# Substitutions in a minibinder against a bacterial TPP-binding domain protein

The target was a bacterial thiamine pyrophosphate enzyme N-terminal TPP-binding domain-containing protein.

Target sequence: MVEKILDALNAHNINMATGVPDGWIVPIINGLSNDDRFDYIAAAREEECFGIAAGIAMSGKRVLVVMQNSGFLNSVGAYTTLCQKYQTPFVCLIAHRGGINDANGYDPNKYRSFEAITRGMNLFVHETTWETIATDIPKAMARSEGAGEPSFVTLTDRPAS

Starting binder sequence: MKEEDRKFVIESQKLLPAYIKVVGDDEEAIRKIRREMLEARPSSKEESLVILRRLIEKYAALR

The two are predicted to dock like this:
């Protein structure tokens, strides 16, 4: 599963990533960190990811940003004033926590807040699955480059054990 | 992370404020530079930085 995702990222020249771990996306982060085809830059806080990603994307390189939905909610200011304003293309993979499938319990406030805020900001958000993510991320990257703004790809369920 | 990849991230972070200073709120310049970077398809991280620096200088001369 992770290896197929990494192979797809490499095939589409998505060789840089930055993020903050979440239990659902840790397998992807570990795969990126342990594979010499990729450069993963761990950030202390999610808002730093957007500065790192903006610099990479502005320099013409593809980058994947990974974080939990609450991490984006904490970073909206940095996102709007930097990535959105300067049209930096990249894909942000979101662990969309707090929904019905979240093993840590149902938390509709976080889930609904992410939905409402991203909709209100008119962001491109595509719900993916663990089966289609290897296809969806490269497609979202191409859309991001064409549109001149980041694309968001969300996972609403944990990885298969 | 390799030393050269760390250098790329650091240098891209230095170029970001220089880029912002040159383009400011000029949406057309922002769009044009983004497309020029994508179309250049630099073959290396070092080439990416060279091209971006040249674009920043080019647009600074036009303002």
């Amino acid at each position: 599963m992770v290896e197929k995702i990494l192979d797809a990222l490499n095939a589409h020249n998505i060789n840089m990533a930055t993020g903050v771990p979440d239990g659902w996306i840790v397998p992807i982060i570990n795969g990126l960190s342990n594979d010499d085809r990729f450069d993963y830059i761990a950030a202390a806080r999610e808002e730093e990811c957007f500065g790192i990603a903006a610099g990479i994307a502005m320099s013409g390189k593809r980058v994947l940003v990974v974080m939990q939905n609450s991490g984006f909610l904490n970073s909206v200011g940095a996102y709007t004033t930097l990535c959105q304003k300067y049209q930096t293309p990249f894909v942000c993979l979101i662990a969309h926590r707090g929904g019905i499938n979240d093993a840590n319990g149902y938390d509709p406030n976080k889930y609904r807040s992410f939905e409402a805020i991203t909709r209100g900001m008119n962001l491109f958000v595509h719900e993916t699955t663990w089966e289609t993510i290897a296809t969806d991320i490269p497609k979202a990257m191409a859309r991001s480059e064409g549109a001149g703004e980041p694309s968001f790809v969300t996972l609403t369920d944990r990885p298969a054990s | 992370m390799k030393e050269e990849d760390r250098k790329f991230v650091i240098e891209s972070q230095k170029l970001l404020p220089a880029y912002i200073k040159v383009v400011g709120d000029d949406e057309e310049a922002i769009r044009k530079i983004r497309r020029e970077m994508l179309e250049a398809r630099p073959s290396s991280k070092e080439e990416s930085l060279v091209i971006l620096r040249r674009l920043i200088e080019k647009y600074a001369a036009l303002r």

None of these binders was made or assayed; all structures and binding effects were predicted.

## Step 1: Tyr19→Met

Tyr19, in binder helix 1, rested against target Met58 and Tyr86. With Tyr19→Met introduced, the predicted verdict was impaired binding, so the starting design remained the parent sequence. Methionine reached both partners, but binder Leu52 lost target Met58. A flexible chain probably filled this space less well than a ring.

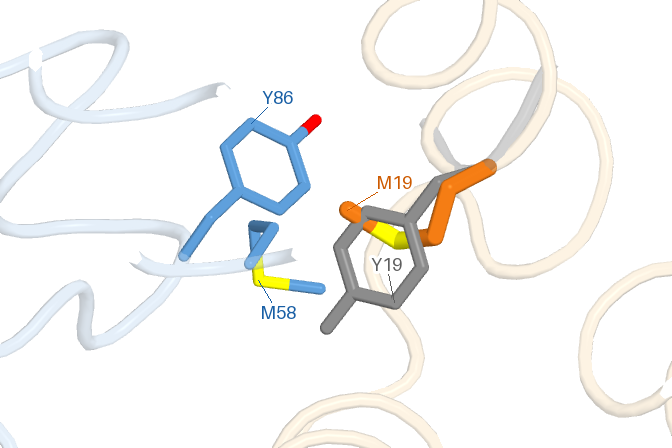
Tyr19→Met beside target Met58 and Tyr86, with the old side chain gray, the new one orange and target residues blue. Only one of the repeated predictions is pictured each time, with dashes for its possible hydrogen bonds; a bond that most other predictions lack is treated as absent in the text.

## Step 2: Ser44→Thr/Lys45→Arg

Binder loop residue Ser44 grazed target Lys61, while Lys45 in helix 3 lay against target Met16 and formed a salt bridge with Asp39. Swapped into the parent sequence, the pair severely impaired predicted binding. Thr44 still grazed Lys61, and Arg45 kept the bridge but lost Met16. That lost packing may have mattered, though neither substitution was tried alone.

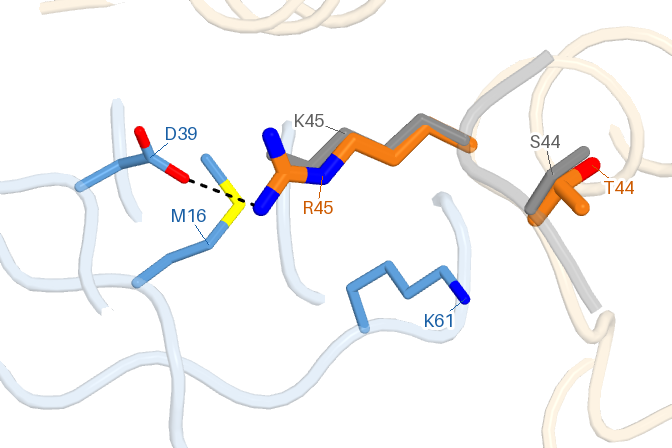
Ser44→Thr/Lys45→Arg with target Met16, Asp39 and Lys61.

## Step 3: Ser43→Asp/Ser48→Arg

Binder loop residue Ser43 brushed target Lys61, and Ser48 in helix 3 hydrogen-bonded to the backbone of target Ser59. Assessed computationally, this variant underperformed the parent sequence. Asp43 had no stable partner, while Arg48 bonded to the target backbone at Ser59 and Gly60. Binder Gln13 and Arg34 lost hydrogen bonds to target Gly51 and Gln87, so accommodating arginine may have shifted the binder, although Asp43 could share the blame.

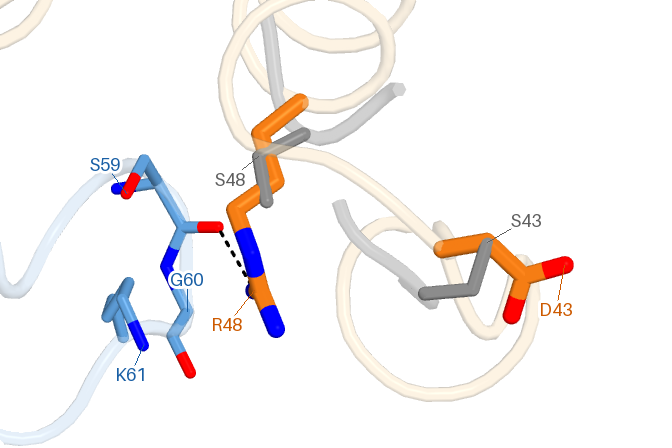
Ser43→Asp/Ser48→Arg with target Ser59, Gly60 and Lys61.

## Step 4: Phe8→Tyr/Arg34→Lys

Phe8 in binder helix 1 nestled among target Met16, Ile56, Ser59 and Lys61. Arg34 in helix 2 hydrogen-bonded to target Gln87 and the Glu145 backbone. What the pair produced was far weaker predicted binding. The binder could not be placed reliably, leaving no contacts to interpret. A hydroxyl may be costly to bury, and lysine may not span arginine's partners, but the effects could not be separated.

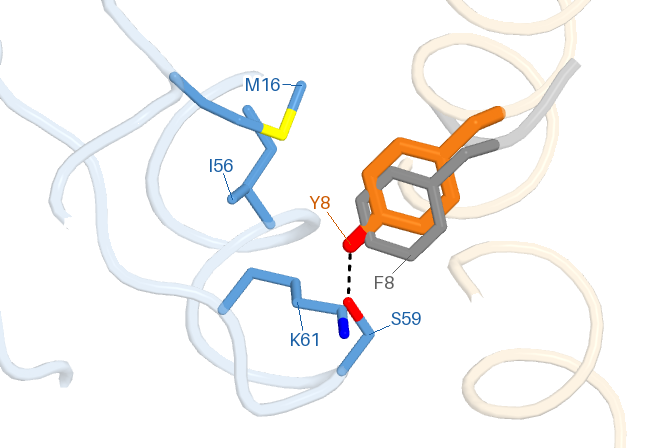
Phe8→Tyr with target Met16, Ile56, Ser59 and Lys61.

## Step 5: Leu16→Ala

Leu16 in binder helix 1 sat against target Ala54, Met58 and Leu82. Compared with the parent sequence, Leu16→Ala produced looser modelled binding. Alanine only skimmed target Gly55 and Met58, probably leaving this hydrophobic patch underfilled.

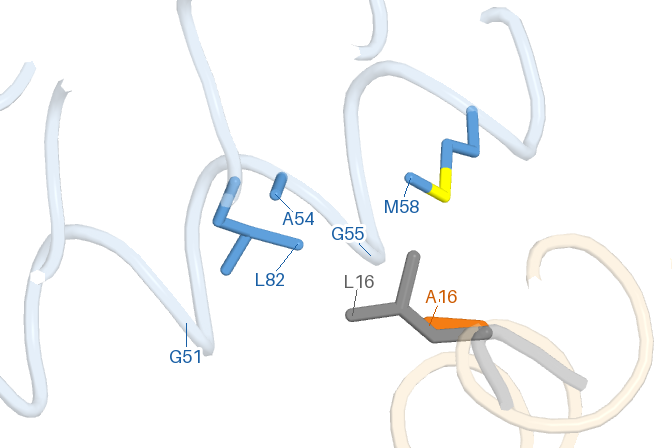
Leu16→Ala with target Ala54, Gly55, Met58 and Leu82.

## Step 6: Pro17→Val

Pro17 in binder helix 1 had no lasting contact with the target. Pro17→Val was predicted to make a better binder and entered the parent sequence. Valine also stayed off the target, but binder Leu16 gained target Gly55, and the backbone of binder Gly24 hydrogen-bonded to target Tyr86. Proline cannot donate a helical hydrogen bond, so replacing it plausibly let the helix settle better.

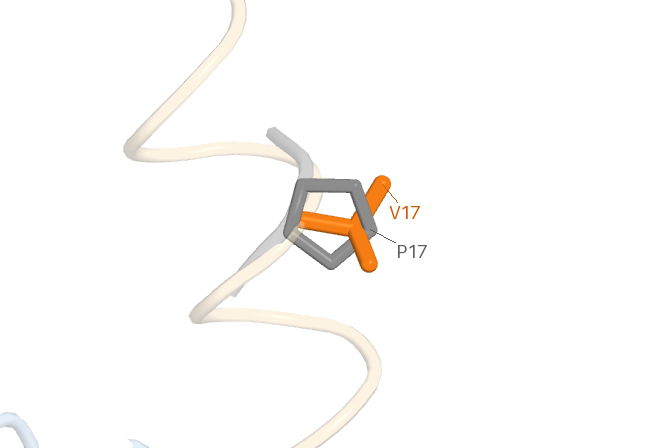
Pro17→Val, with no target residue near enough to be drawn.

## Step 7: Asp5→Asn

Asp5 in binder helix 1 touched target Asp39, putting negative charges close together. With Asp5→Asn introduced, the computed verdict was essentially no change, and aspartate stayed. Asparagine replaced the apparent repulsion with a hydrogen bond to Asp39; the contacts did not explain why this brought no gain.

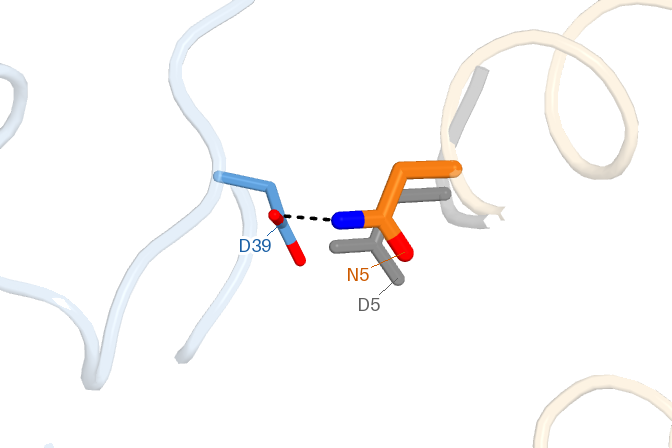
Asp5→Asn with target Asp39.

## Step 8: Met37→Phe

Met37 in binder helix 2 leaned on target Ser59. Placed in the parent sequence, Met37→Phe impaired predicted binding. The ring reached target Gly60 as well, but binder Arg34 lost its hydrogen bonds to target Gln87 and Glu145. The rigid ring may have displaced helix 2.

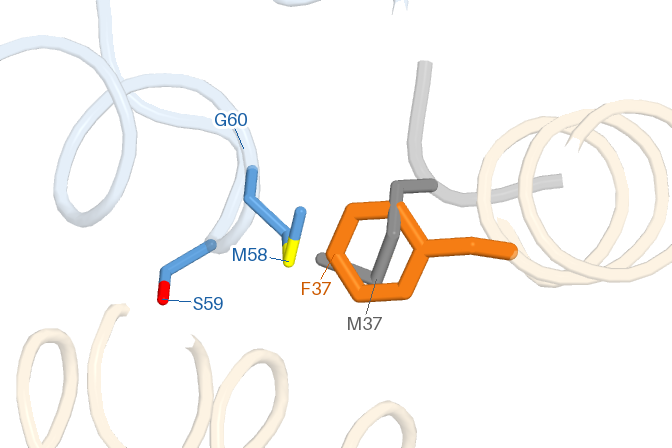
Met37→Phe with target Met58, Ser59 and Gly60.

## Step 9: Tyr19→Met

With Val17 in place, binder Tyr19 still lay against target Met58 and Tyr86. Assessed in this background, Tyr19→Met was predicted to underperform the parent sequence. Methionine kept both contacts, but binder Gly24 lost its bond to Tyr86 and binder Leu52 lost Met58. The ring therefore seemed to support its neighbours' contacts.

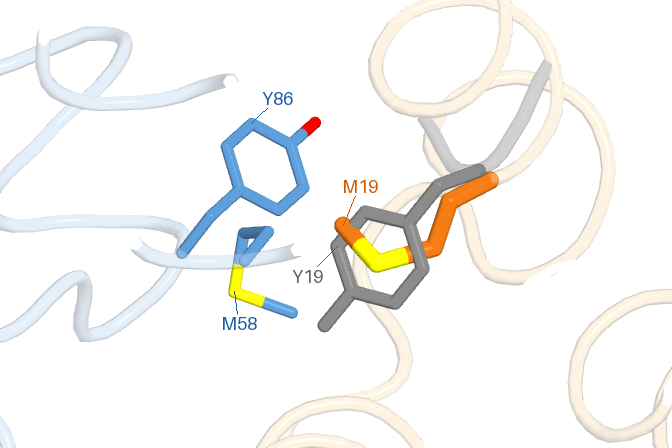
Tyr19→Met with target Met58 and Tyr86.

## Step 10: Gln13→Ala

Gln13 in binder helix 1 hydrogen-bonded to the backbone of target Gly51. What Gln13→Ala produced was weaker computed binding. Alanine made no persistent contact, suggesting that this site needed a polar group with enough reach to meet the target's main chain.

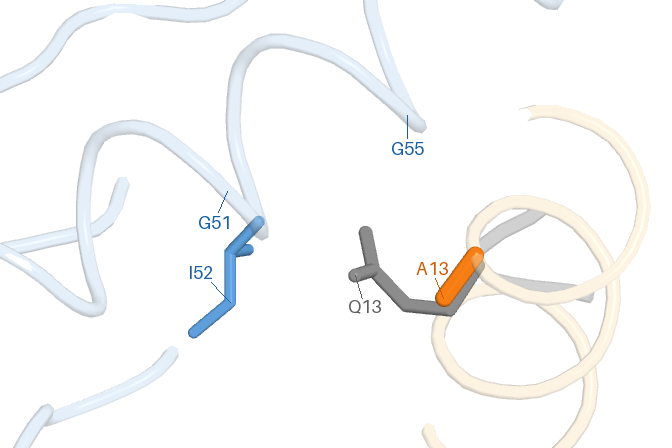
Gln13→Ala with target Gly51, Ile52 and Gly55.

## Step 11: Leu49→Ala

Leu49 in binder helix 3 made only glancing contact with target Ser59. Relative to the parent sequence, Leu49→Ala gave looser predicted binding. Alanine lost that contact, binder Pro42 lost its backbone bond to target Lys61, and binder Arg41 came near target Arg62 and Glu145. Leucine may have braced the binder's fold and so positioned this loop.

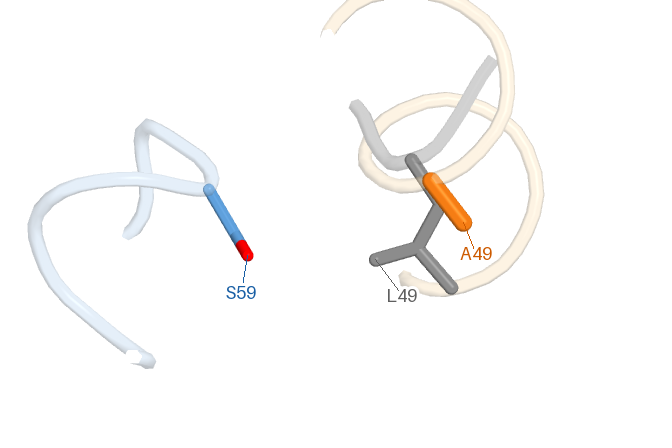
Leu49→Ala with target Ser59.

## Step 12: Lys2→Arg/Asp5→Ala

Lys2, in the binder's N-terminal loop, had no regular partner, while Asp5 still faced target Asp39. The pair was predicted to make a better binder and was carried forward. Arg2 formed a salt bridge with Asp39 and hydrogen-bonded to the backbone of target Asp36, while Ala5 still touched Asp39. Better charge complementarity was the likely reason, though neither substitution was isolated.

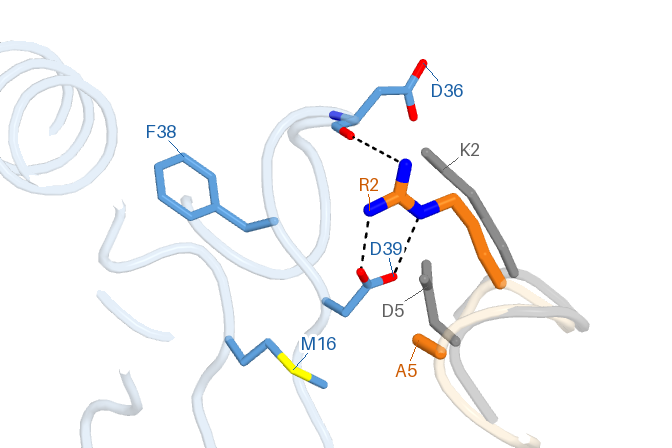
Lys2→Arg/Asp5→Ala with target Met16, Asp36, Phe38 and Asp39.

## Step 13: Met37→Phe

In the updated parent sequence, binder Met37 still touched target Ser59. With Met37→Phe introduced, the predicted verdict was impairment. Phenylalanine added target Gly60, but binder Arg34 lost target Gln87 and binder Arg2 lost its bond to target Asp36. Extra local packing again seemed to cost polar contacts elsewhere.

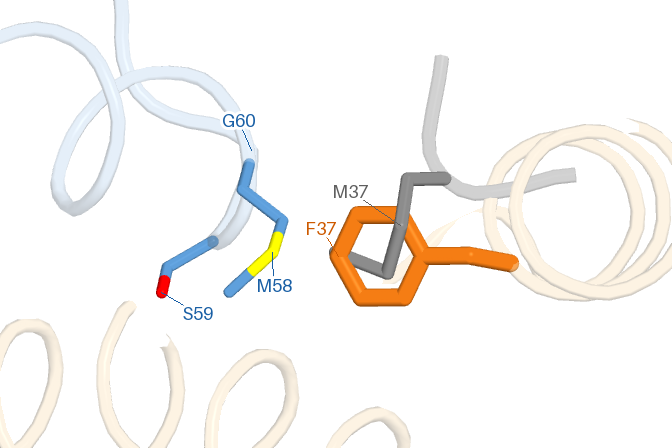
Met37→Phe beside target Met58, Ser59 and Gly60.

## Step 14: Ala5→Asn

Binder Ala5 sat against target Asp39. Swapped into the parent sequence, Ala5→Asn impaired modelled binding. Asn5 hydrogen-bonded to Asp39, while binder Arg2 lost its bond to target Asp36. Asparagine had matched aspartate in step 7, so side chains of that size may simply have fitted less well than alanine, at least alongside Arg2.

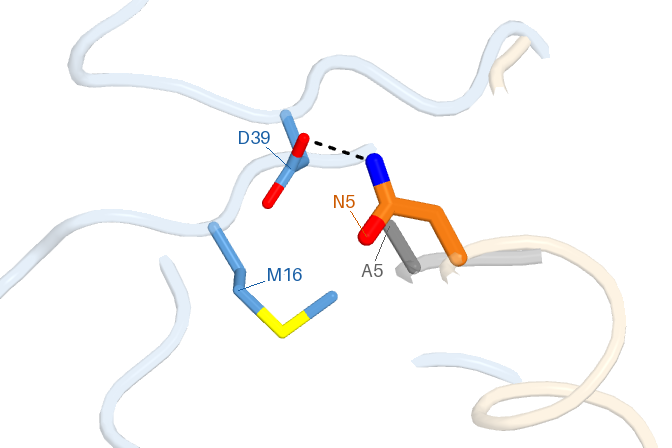
Ala5→Asn with target Met16 and Asp39.

## Step 15: Ser48→Gly

Ser48 in binder helix 3 pressed against target Ser59 and hydrogen-bonded to its backbone. On assessment, Ser48→Gly was predicted to outperform the parent sequence and was kept. Glycine barely reached Ser59, and binder Leu52 lost contact with it, so the contacts did not explain the gain. Relief of crowding was one possibility, consistent with the arginine-containing variant in step 3.

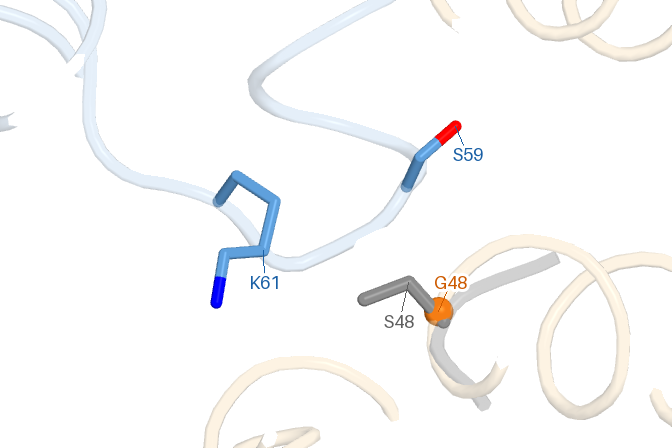
Ser48→Gly with target Ser59 and Lys61.

## Step 16: Ile33→Leu

Ile33 in binder helix 2 lightly touched target Met58. What Ile33→Leu produced was practically unaltered predicted binding, and isoleucine stayed. Leucine made the same marginal contact, suggesting that branching mattered little here.

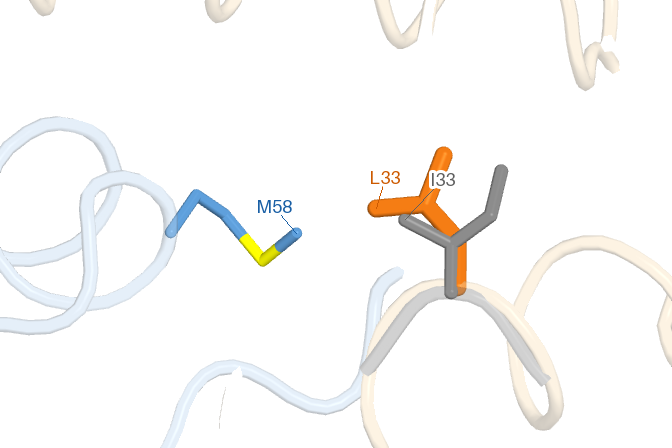
Ile33→Leu with target Met58.

## Step 17: Met37→Phe

With Gly48 now present, binder Met37 remained against target Ser59. Compared with the parent sequence, Met37→Phe produced much looser computed binding. The ring again gained target Gly60 while binder Arg34 lost its bond to target Gln87. Binder Val9 and Leu38 also lost target Ile41 and Glu145, respectively, suggesting that the ring disturbed how the whole binder sat.

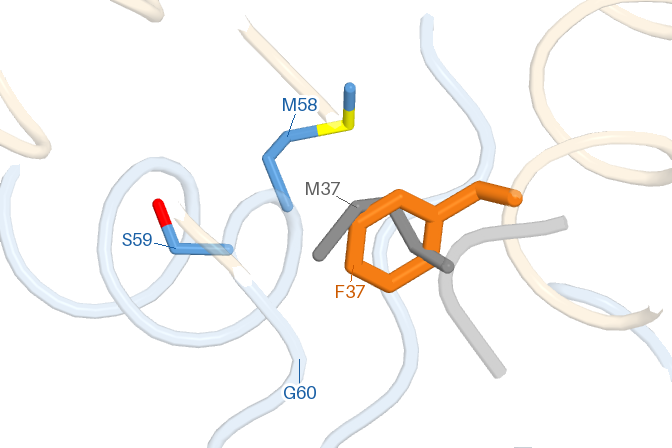
Met37→Phe near target Met58, Ser59 and Gly60.

## Step 18: Ile20→Leu

Ile20 in binder helix 1 lay against target Tyr86. Ile20→Leu was predicted to leave binding about the same and was not adopted. Leucine kept Tyr86 and added target Leu82, but either hydrophobic isomer apparently covered this patch adequately.

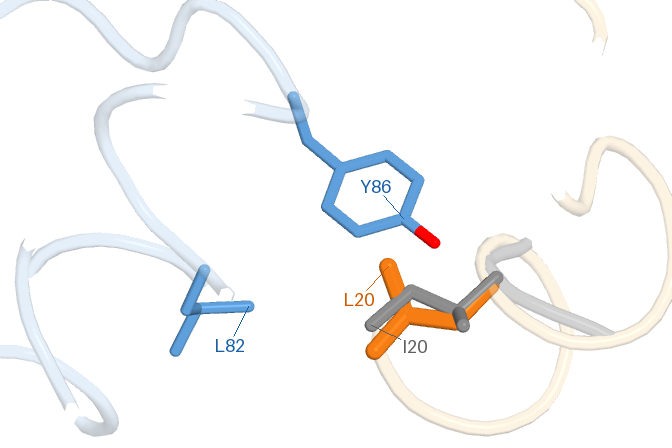
Ile20→Leu with target Leu82 and Tyr86.

## Step 19: Arg41→Tyr

Binder loop residue Arg41 sat near the similarly charged target Arg62. With Arg41→Tyr introduced, the predicted verdict was no appreciable change, so arginine stayed. Tyrosine removed the charge pairing and hydrogen-bonded to target Asn13. Surrounding water may have muted both interactions.

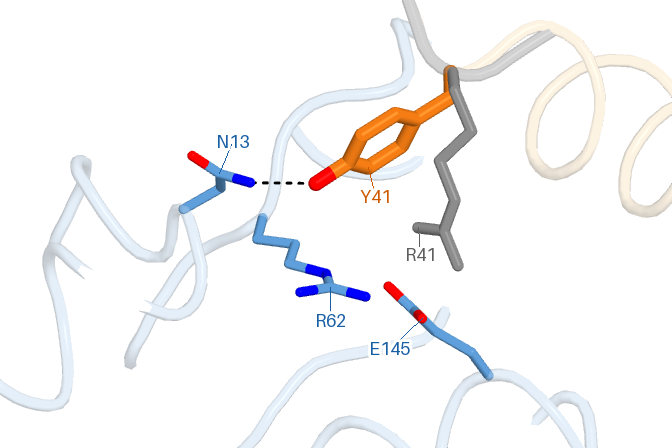
Arg41→Tyr with target Asn13, Arg62 and Glu145.

## The resulting design

The best design came from step 15 and carried Lys2→Arg/Asp5→Ala/Pro17→Val/Ser48→Gly. It was predicted to bind far better than the starting design, with a confidently modelled interface.

Final binder sequence: MREEARKFVIESQKLLVAYIKVVGDDEEAIRKIRREMLEARPSSKEEGLVILRRLIEKYAALR

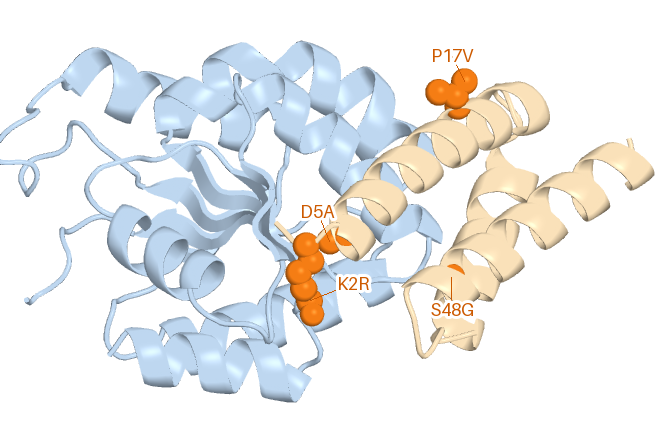
The final complex, with the target pale blue, the binder pale orange and the substituted side chains as orange spheres.

## What this target wants from a binder

The predictions favored a hydrophobic face on binder helix 1, with leucine at 16 against target Ala54 and Leu82, tyrosine at 19 against Met58 and Tyr86, and isoleucine or leucine at 20. Binder Gln13 supplied a long polar side chain to reach the target backbone. The best design also retained Phe8 near target Met16 and Ile56, Arg34 at target Gln87 and Glu145, and Lys45 at target Met16 and Asp39, although these were only changed in pairs.

Near target Asp39, the predictions favored binder Arg2 together with a small, neutral Ala5. They also favored valine over proline at binder position 17, glycine at 48, and keeping leucine at 49.

They disfavored trimming binder positions 13, 16 or 49 to alanine, methionine at 19, and phenylalanine at 37 in every background tried. An added contact was not enough to improve predicted binding, particularly when established hydrogen bonds were lost elsewhere.